Designing a minibinder against an Actinomycetes AAA+ ATPase

The target is an AAA+ ATPase domain-containing protein from Actinomycetes.

Target sequence: MGYPGRLILLCGLPGSGKTTLARRLARELPAIRLCPDEWLSGLGVDPYAEEARDRLEGLLRQHAYELLRLGQDVILEFGFWARAERDELRLAARALGAAVELRYLDVPLDVLWRRLESRNSAGAQEVALISKDAIERWAKVFQAPDQDELALFDKPHVQRDG

Starting minibinder sequence: MDLADVLFEAYAALKKFPGFDDEPARKQRKAFRRFYYAERYVNNHGDLDPDDLEDLAEDLERFIDAIKSGAFKNAKEAFRYVDRIFRPLFARRN

Predicted complex (target, then binder):
């Protein structure tokens, strides 16, 4: 068994492009994407089922650690609004000897809303719907990473073995 | 205050409560999601009893008042109060 895989945390508000970036990275590295929305949708679980999502994310974190130990790069699409959650994942990855990246998608609110408006119009029952007023209101509690926090993470992956 | 506004204001009050940031990260996230998803749950479930929605809004206003008046000894008490507020909203699914 070689060195541990690299953990990639995608951080951003709804509509910031996390899934688009995650799919690109998954093809290029390659990496395994762990996206709670896709798992809930595949299980037919209510998108607003907070308890099921919480249990699923716990299981996905443990699965990510197993994949990392096997040398597989992993992308977590959890949103990572809170500094405490980002710290927890960073320290866990470090304890495994795994590199860990934070990809912060900093997108202006008007762009976020335009993307979400398009998604809401497409009947996105597989993801939670959000109104413009809700995104503007709740964006105020998003704990955006600053430069000091970003410096705690490894630089974006380039080519692992050269 | 309408339900959407009181959901946000109640979460903001809980988030600022002394000791909130000392709770495990998963507990903090679970609390956040209850407030954040409640608005969309309500907006997409037209079969909810309007009286239950009014009760929820009143309970959330009382929670905000309780925070401001110092009614909770610690963050754990505030979390338990919030759990009781949301139980009727989601009980029909269990």
């Amino acid at each position: 068994m070689g060195y541990p895989g690299r953990l990639i945390l995608l951080c951003g508000l709804p509509g910031s492009g996390k899934t688009t970036l995650a799919r690109r990275l998954a093809r290029e590295l390659p990496a395994i994407r762990l996206c709670p929305d896709e798992w809930l949708s595949g299980l037919g679980v209510d998108p607003y089922a907070e308890e099921a999502r919480d249990r699923l994310e716990g299981l996905l974190r443990q699965h990510a650690y197993e994949l990392l130990r096997l040398g597989q790069d992993v992308i977590l699409e959890f949103g990572f609004w809170a500094r405490a959650e980002r710290d927890e994942l960073r320290l866990a990855a470090r304890a495994l000897g795994a590199a860990v990246e934070l990809r912060y998608l900093d997108v202006p609110l008007d762009v976020l809303w335009r993307r979400l408006e398009s998604r809401n119009s497409a009947g996105a029952q597989e993801v939670a719907l959000i109104s413009k007023d809700a995104i503007e209101r709740w964006a105020k509690v998003f704990q955006a990473p600053d430069q000091d926090e970003l410096a705690l993470f490894d630089k974006p992956h380039v080519q692992r073995d050269g | 205050m309408d339900l959407a506004d009181v959901l946000f204001e109640a979460y903001a009050a809980l988030k600022k409560f002394p000791g909130f940031d000392d709770e495990p990260a998963r507990k903090q996230r679970k609390a956040f999601r209850r407030f954040y998803y409640a608005e969309r749950y309500v907006n997409n479930h037209g079969d909810l009893d309007p009286d239950d929605l009014e009760d929820l809004a009143e309970d959330l206003e009382r929670f905000i008042d309780a925070i401001k008046s110092g009614a909770f000894k610690n963050a754990k008490e505030a979390f338990r109060y919030v759990d009781r507020i949301f139980r009727p909203l989601f009980a029909r699914r269990n």

Nothing here is measured in a lab: the structures and the effects on binding are all computational predictions.

The first mutant changes Phe8 to Lys in the binder's first helix, and it comes out far behind the starting design in the prediction. Phe8 rests against the target's Arg137, Trp138 and Val141, whereas the lysine version cannot be placed on the target with any confidence. Removing an aromatic ring from this largely hydrophobic patch is probably costly, and a positive charge near Arg137 may add to the damage. The starting design remains the incumbent, the best design so far and the base for the next change.

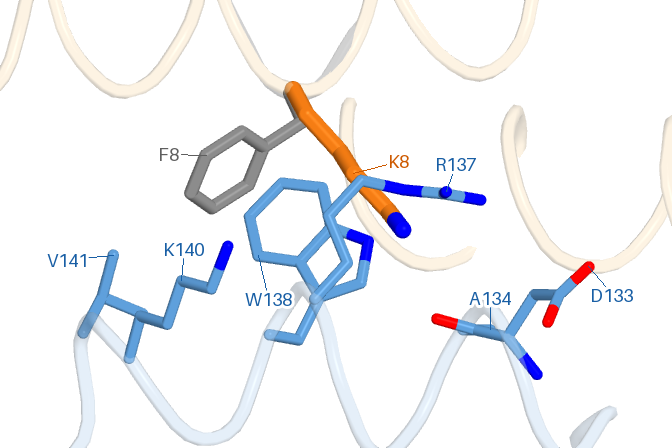
Phe8 to Lys near target Arg137, Trp138 and Val141, with the mutant laid onto the earlier pose, the old side chain gray, the new one orange and target residues blue. Throughout, dashed lines are the polar contacts of just the one model drawn; the description keeps to bonds found in a majority of the models.

Changing Lys15 to Gln, also in the first helix, puts the binder ahead in the prediction. The lysine only grazes the target's Gln143. Glutamine lies against target Val141 and hydrogen bonds to its backbone, while binder Arg40 loses touch with target Ile130. A neutral amide may simply suit this spot better than a long, charged side chain. The Gln15 mutant becomes the incumbent.

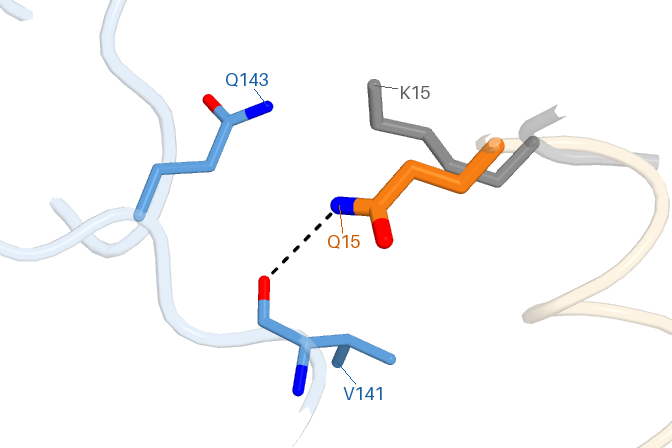
Lys15 to Gln, with the target's Val141 and Gln143.

In the binder's second helix, Tyr41 to Ile comes out about level with the incumbent. The tyrosine spans Asp46, Tyr48 and Ala49 in a target loop, and the smaller isoleucine reaches only Tyr48. Elsewhere, binder Glu39 gains bonds to target Arg137 and Trp138, while binder Lys30 lets go of target Glu50. These shifts may cancel, or covering Tyr48 may be all this position needs to do. Tyr41 stays.

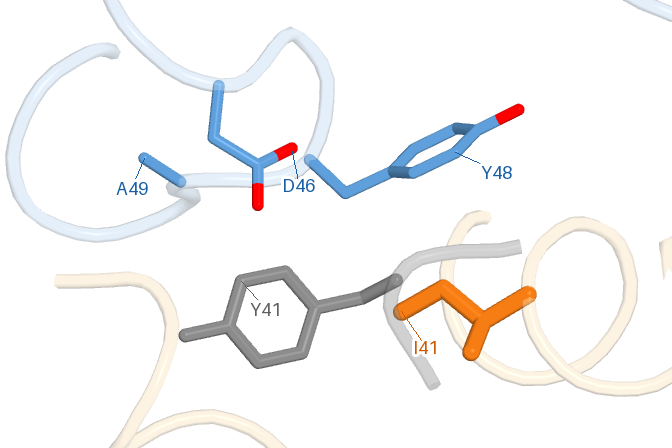
Tyr41 to Ile beside target Asp46, Tyr48 and Ala49.

The next mutant changes Arg34 to Glu in the same helix, and it falls behind in the prediction. Arg34 forms a salt bridge with the target's Glu50. Glutamate still touches that residue, but now two negative charges sit close together, and binder Lys30 also loses its bridge to target Asp54. Turning attraction into repulsion is the likely cost, and the incumbent keeps its arginine.

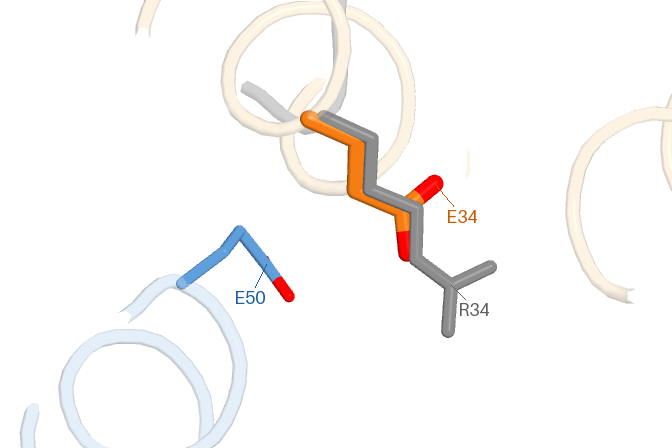
Arg34 to Glu next to the target's Glu50.

Glu39 to Asp shortens an acidic side chain in the second helix, and the prediction places it behind the incumbent. Locally, it looks like a gain: Glu39 has no stable partner in the incumbent, while aspartate forms a salt bridge with target Arg137 and a hydrogen bond with Trp138. However, binder Asp5 loses its own bridge to Arg137, and binder Lys30 loses its bridges to target Glu50 and Asp54. The shorter side chain may make its contacts at the expense of the wider fit. Glu39 is retained.

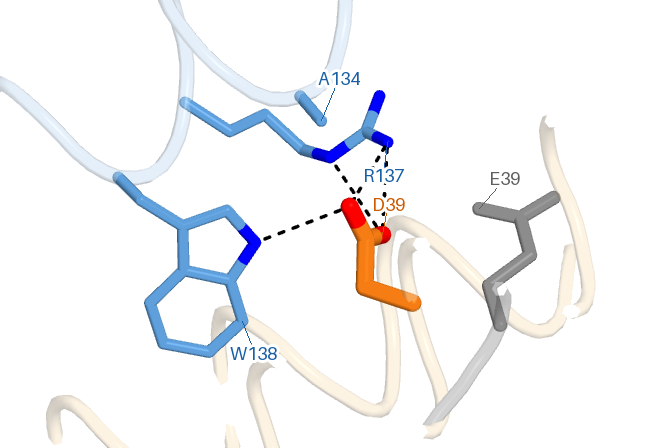
Glu39 to Asp near target Ala134, Arg137 and Trp138, with the old binder laid onto the new pose.

Back in the first helix, Tyr11 to Lys comes out far behind in the prediction. The tyrosine ring lies against the target's Trp138 and Val141, sharing that surface with binder Phe8. With lysine in its place, no reliable bound arrangement emerges. A flexible, charged side chain seems a poor substitute for a broad ring over these hydrophobic residues, and the change is dropped.

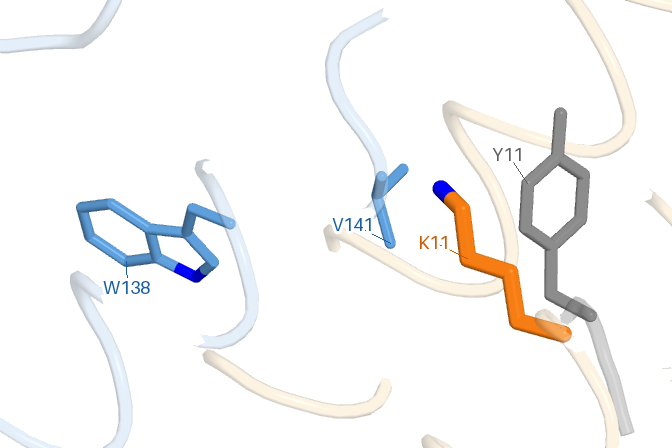
Tyr11 to Lys, with target Trp138 and Val141.

His45 to Tyr, in the loop after the binder's second helix, trails the incumbent in the prediction. Histidine touches the target's Asp46 and hydrogen bonds to it, while tyrosine leans on target Tyr48 instead. Binder Tyr41 also loses contact with target Asp46 and Ala49. The larger ring may disturb the fit along this target loop by more than new polar contacts elsewhere can repay. His45 stays.

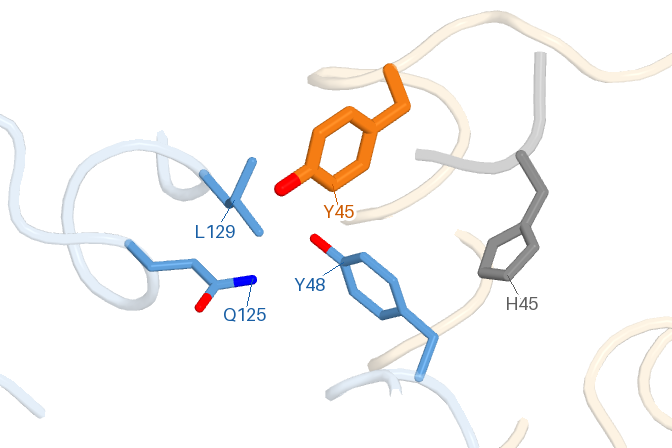
His45 to Tyr near target Tyr48, Gln125 and Leu129, with the old binder laid onto the new pose.

With Lys30 to Asn in the second helix, the binder comes out behind in the prediction. Lysine makes salt bridges to the target's Glu50 and Asp54, but the shorter, neutral asparagine reaches only Asp54, with a hydrogen bond. Giving up a positive charge over this acidic surface is a plausible cause. The Glu50 bridge alone is unlikely to explain it, since the Ile41 mutant also loses that bridge and stays level. The incumbent keeps Lys30.

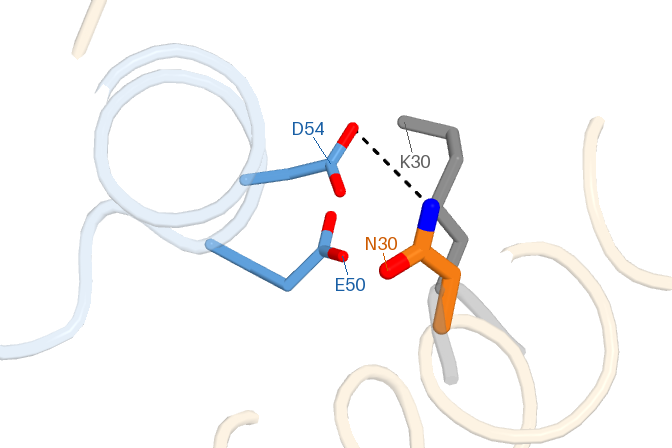
Lys30 to Asn beside the target's Glu50 and Asp54.

One position earlier, Arg29 to Asn comes out roughly even in the prediction. The arginine forms salt bridges with target Glu85 and Glu88, but it also sits near the positive charge of target Arg61. Asparagine gives up the bridges, avoids that repulsion and holds on to Glu85 through a hydrogen bond. The loss and the relief may offset each other. With no clear gain, Arg29 remains.

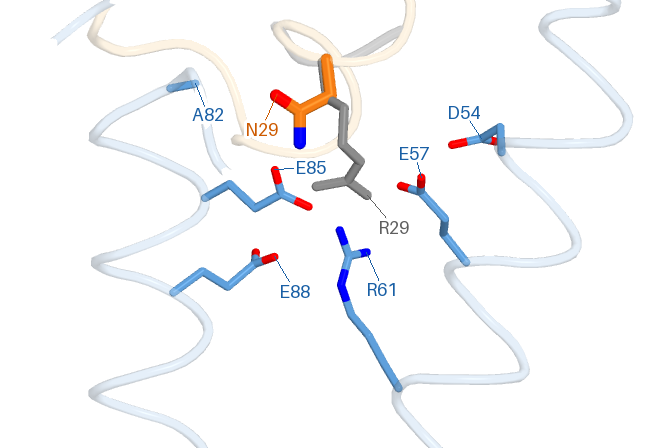
Arg29 to Asn among target residues including Arg61, Glu85 and Glu88.

Farther along the second helix, Arg40 to Leu comes out ahead in the prediction. In the incumbent, Arg40 rests on the target's Tyr48 and has no salt bridge to the target. Leucine keeps that contact and adds target Ile130, suggesting that a compact hydrophobic side chain fits better here. Binder Glu39 also engages target Ala134 and Arg137, although binder Gln15 loses its hydrogen bond to target Val141 and binder Lys30 its bridge to target Glu50. This mutant, carrying Gln15 and Leu40, becomes the incumbent.

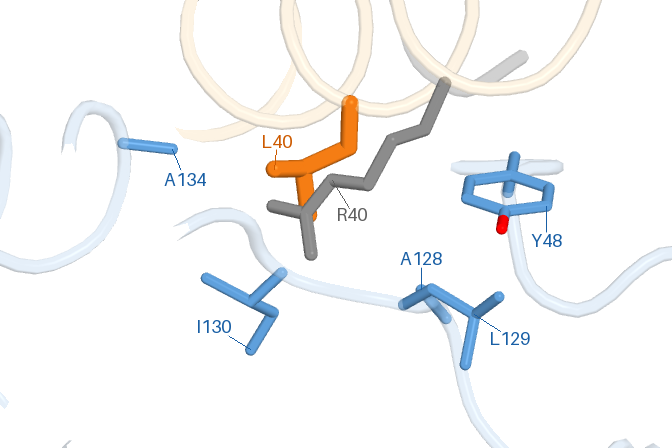
Arg40 to Leu, with target Tyr48, Ala128, Leu129, Ile130 and Ala134.

Phe8 to Glu places an acid in the first helix, and the mutant lands far behind in the prediction. The phenylalanine touches target Arg137, Trp138, Lys140 and Val141. Glutamate forms salt bridges with Arg137 and Lys140 but leaves the hydrophobic pair, and binder Tyr11 and Phe35 lose contact with Trp138 as well. Since both lysine and glutamate fare badly here, the ring's nonpolar surface appears to matter more than matching the nearby charges. Phe8 is kept.

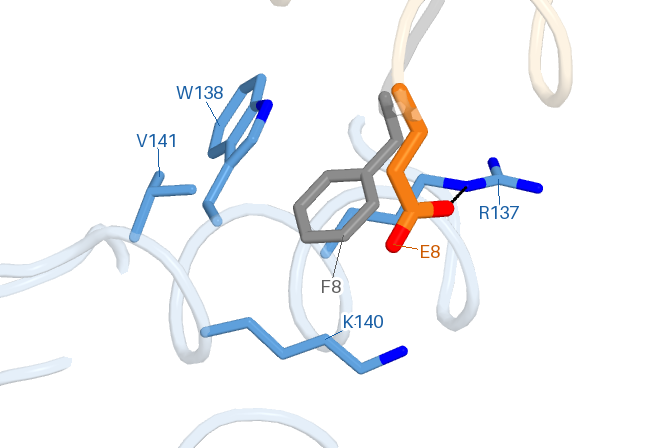
Phe8 to Glu beside target Arg137, Trp138, Lys140 and Val141.

In the binder's third helix, Asp51 to Glu leaves the prediction essentially unchanged. Neither side chain makes a lasting contact with the target, so a little extra length with the same charge presumably has nothing to act on. The incumbent keeps Asp51.

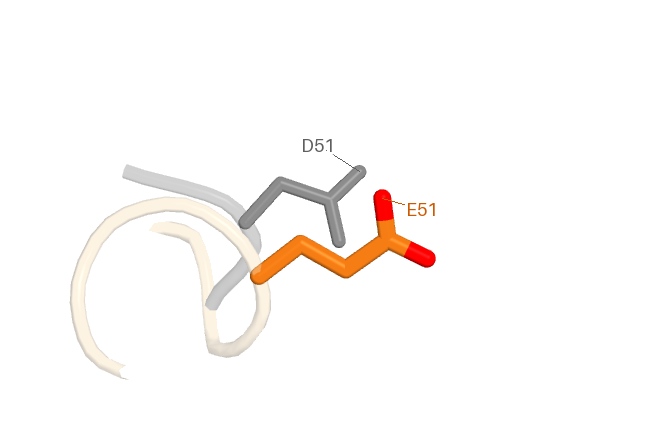
The binder's Asp51 to Glu change, with no target residue close enough to draw.

Ala4 to Asn, near the start of the first helix, comes out neither ahead nor behind. Alanine only brushes the target's Arg137, and asparagine does no more, which suggests that this position lies on the fringe of the interface. Binder Arg26 fits less closely against target Asp54, at no evident cost. Ala4 stays.

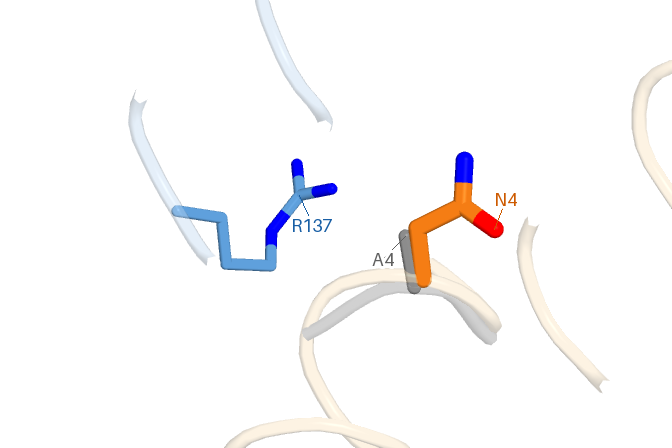
Ala4 to Asn near the target's Arg137.

Changing Arg29 to Tyr in the second helix leaves the mutant behind in the prediction. In the current incumbent, the arginine makes salt bridges with target Asp54, Glu57 and Glu85. Tyrosine loses them, lying against target Arg61 and Glu85 and hydrogen bonding to Arg61. Lost charge is probably not the whole explanation, because neutral asparagine holds level here, albeit in an earlier incumbent. The bulky, rigid ring may be harder to accommodate among these charged residues. Arg29 is retained.

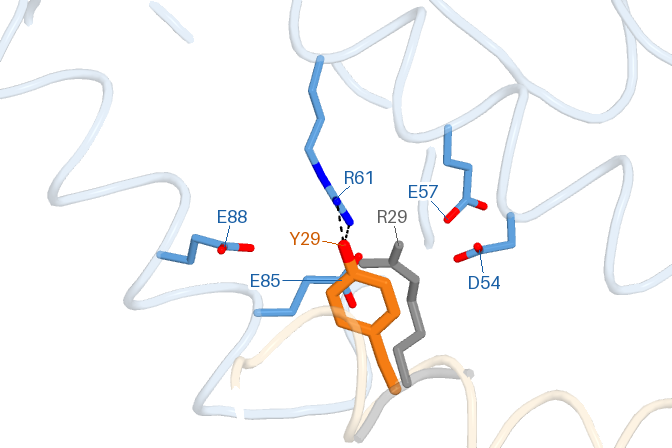
Arg29 to Tyr among target Asp54, Glu57, Arg61, Glu85 and Glu88.

Tyr36 to Gln, in the middle of the second helix, falls far behind the incumbent in the prediction. Tyrosine lies against both Trp81 and Trp138 of the target, while glutamine reaches only Trp138. Binder Phe8 also loses its contact with Trp138, and the return of binder Gln15's hydrogen bond does not rescue the mutant. The ring probably helps seat the binder across both tryptophans in a way that a slim, polar side chain cannot. Tyr36 stays.

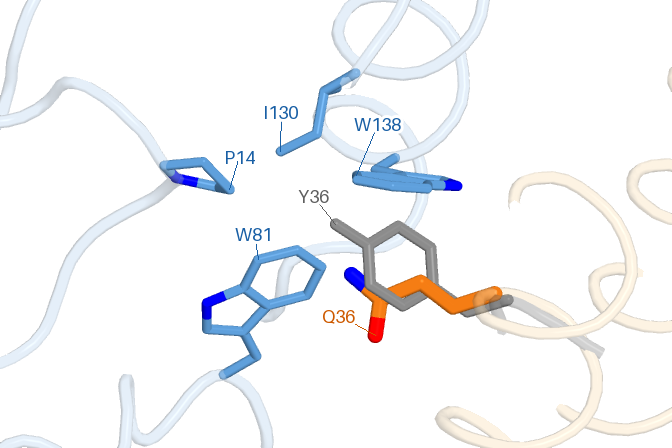
Tyr36 to Gln, with target Pro14, Trp81, Ile130 and Trp138.

Tyr11 to Arg, in the first helix, comes out far behind in the prediction. Tyrosine covers target Trp138 and Val141, but arginine keeps only Val141, and binder Phe32 loses its contacts with target Trp81 and Trp138. Together with the lysine mutant, this suggests that a long, positively charged side chain cannot replace the ring, which may also support its aromatic neighbors. The change is not carried forward.

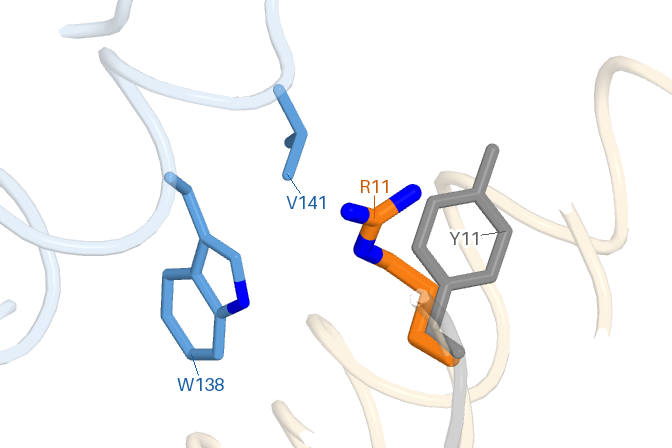
Tyr11 to Arg beside the target's Trp138 and Val141.

The best design overall carries Lys15 to Gln and Arg40 to Leu. It comes out ahead of the starting design in the prediction, and its interface is modelled with confidence.

Final sequence: MDLADVLFEAYAALQKFPGFDDEPARKQRKAFRRFYYAELYVNNHGDLDPDDLEDLAEDLERFIDAIKSGAFKNAKEAFRYVDRIFRPLFARRN

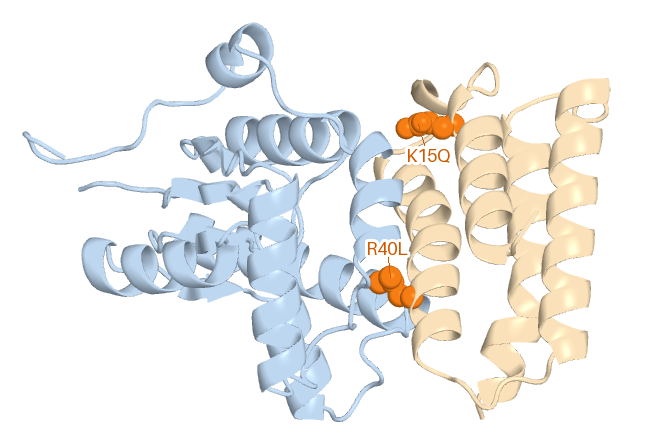
The whole final complex, with the target pale blue, the binder pale orange and the changed side chains, Gln15 and Leu40, as orange spheres.

Above all, the predictions favor a binder that covers the target's Trp81, Trp138 and Val141 with aromatic rings. Binder Phe8, Tyr11 and Tyr36 carry this patch, and every charged or polar replacement tried at those positions brings a large predicted loss, even one that makes new salt bridges. Binder Phe32 and Phe35 lie on the same surface, though neither is tested directly.

Across the target's acidic Glu50 and Asp54, the predictions favor positive side chains at binder positions 30 and 34. Position 29, which faces mixed charges, accepts arginine or asparagine but does less well with tyrosine. Along the target's loops, they favor leucine at binder position 40 against Tyr48 and Ile130, tolerate tyrosine or isoleucine at 41, and prefer histidine to tyrosine at 45, beside Asp46. Glutamine is preferred to lysine at binder position 15, although its hydrogen bond does not persist in the final model, and the changes tried at 4 and 51 make little difference.

The changes to avoid, going by these predictions, are stripping rings from the hydrophobic patch, placing an acid against target Glu50 and shortening binder Glu39 to Asp. A new contact is worth judging alongside whatever the rest of the interface gives up.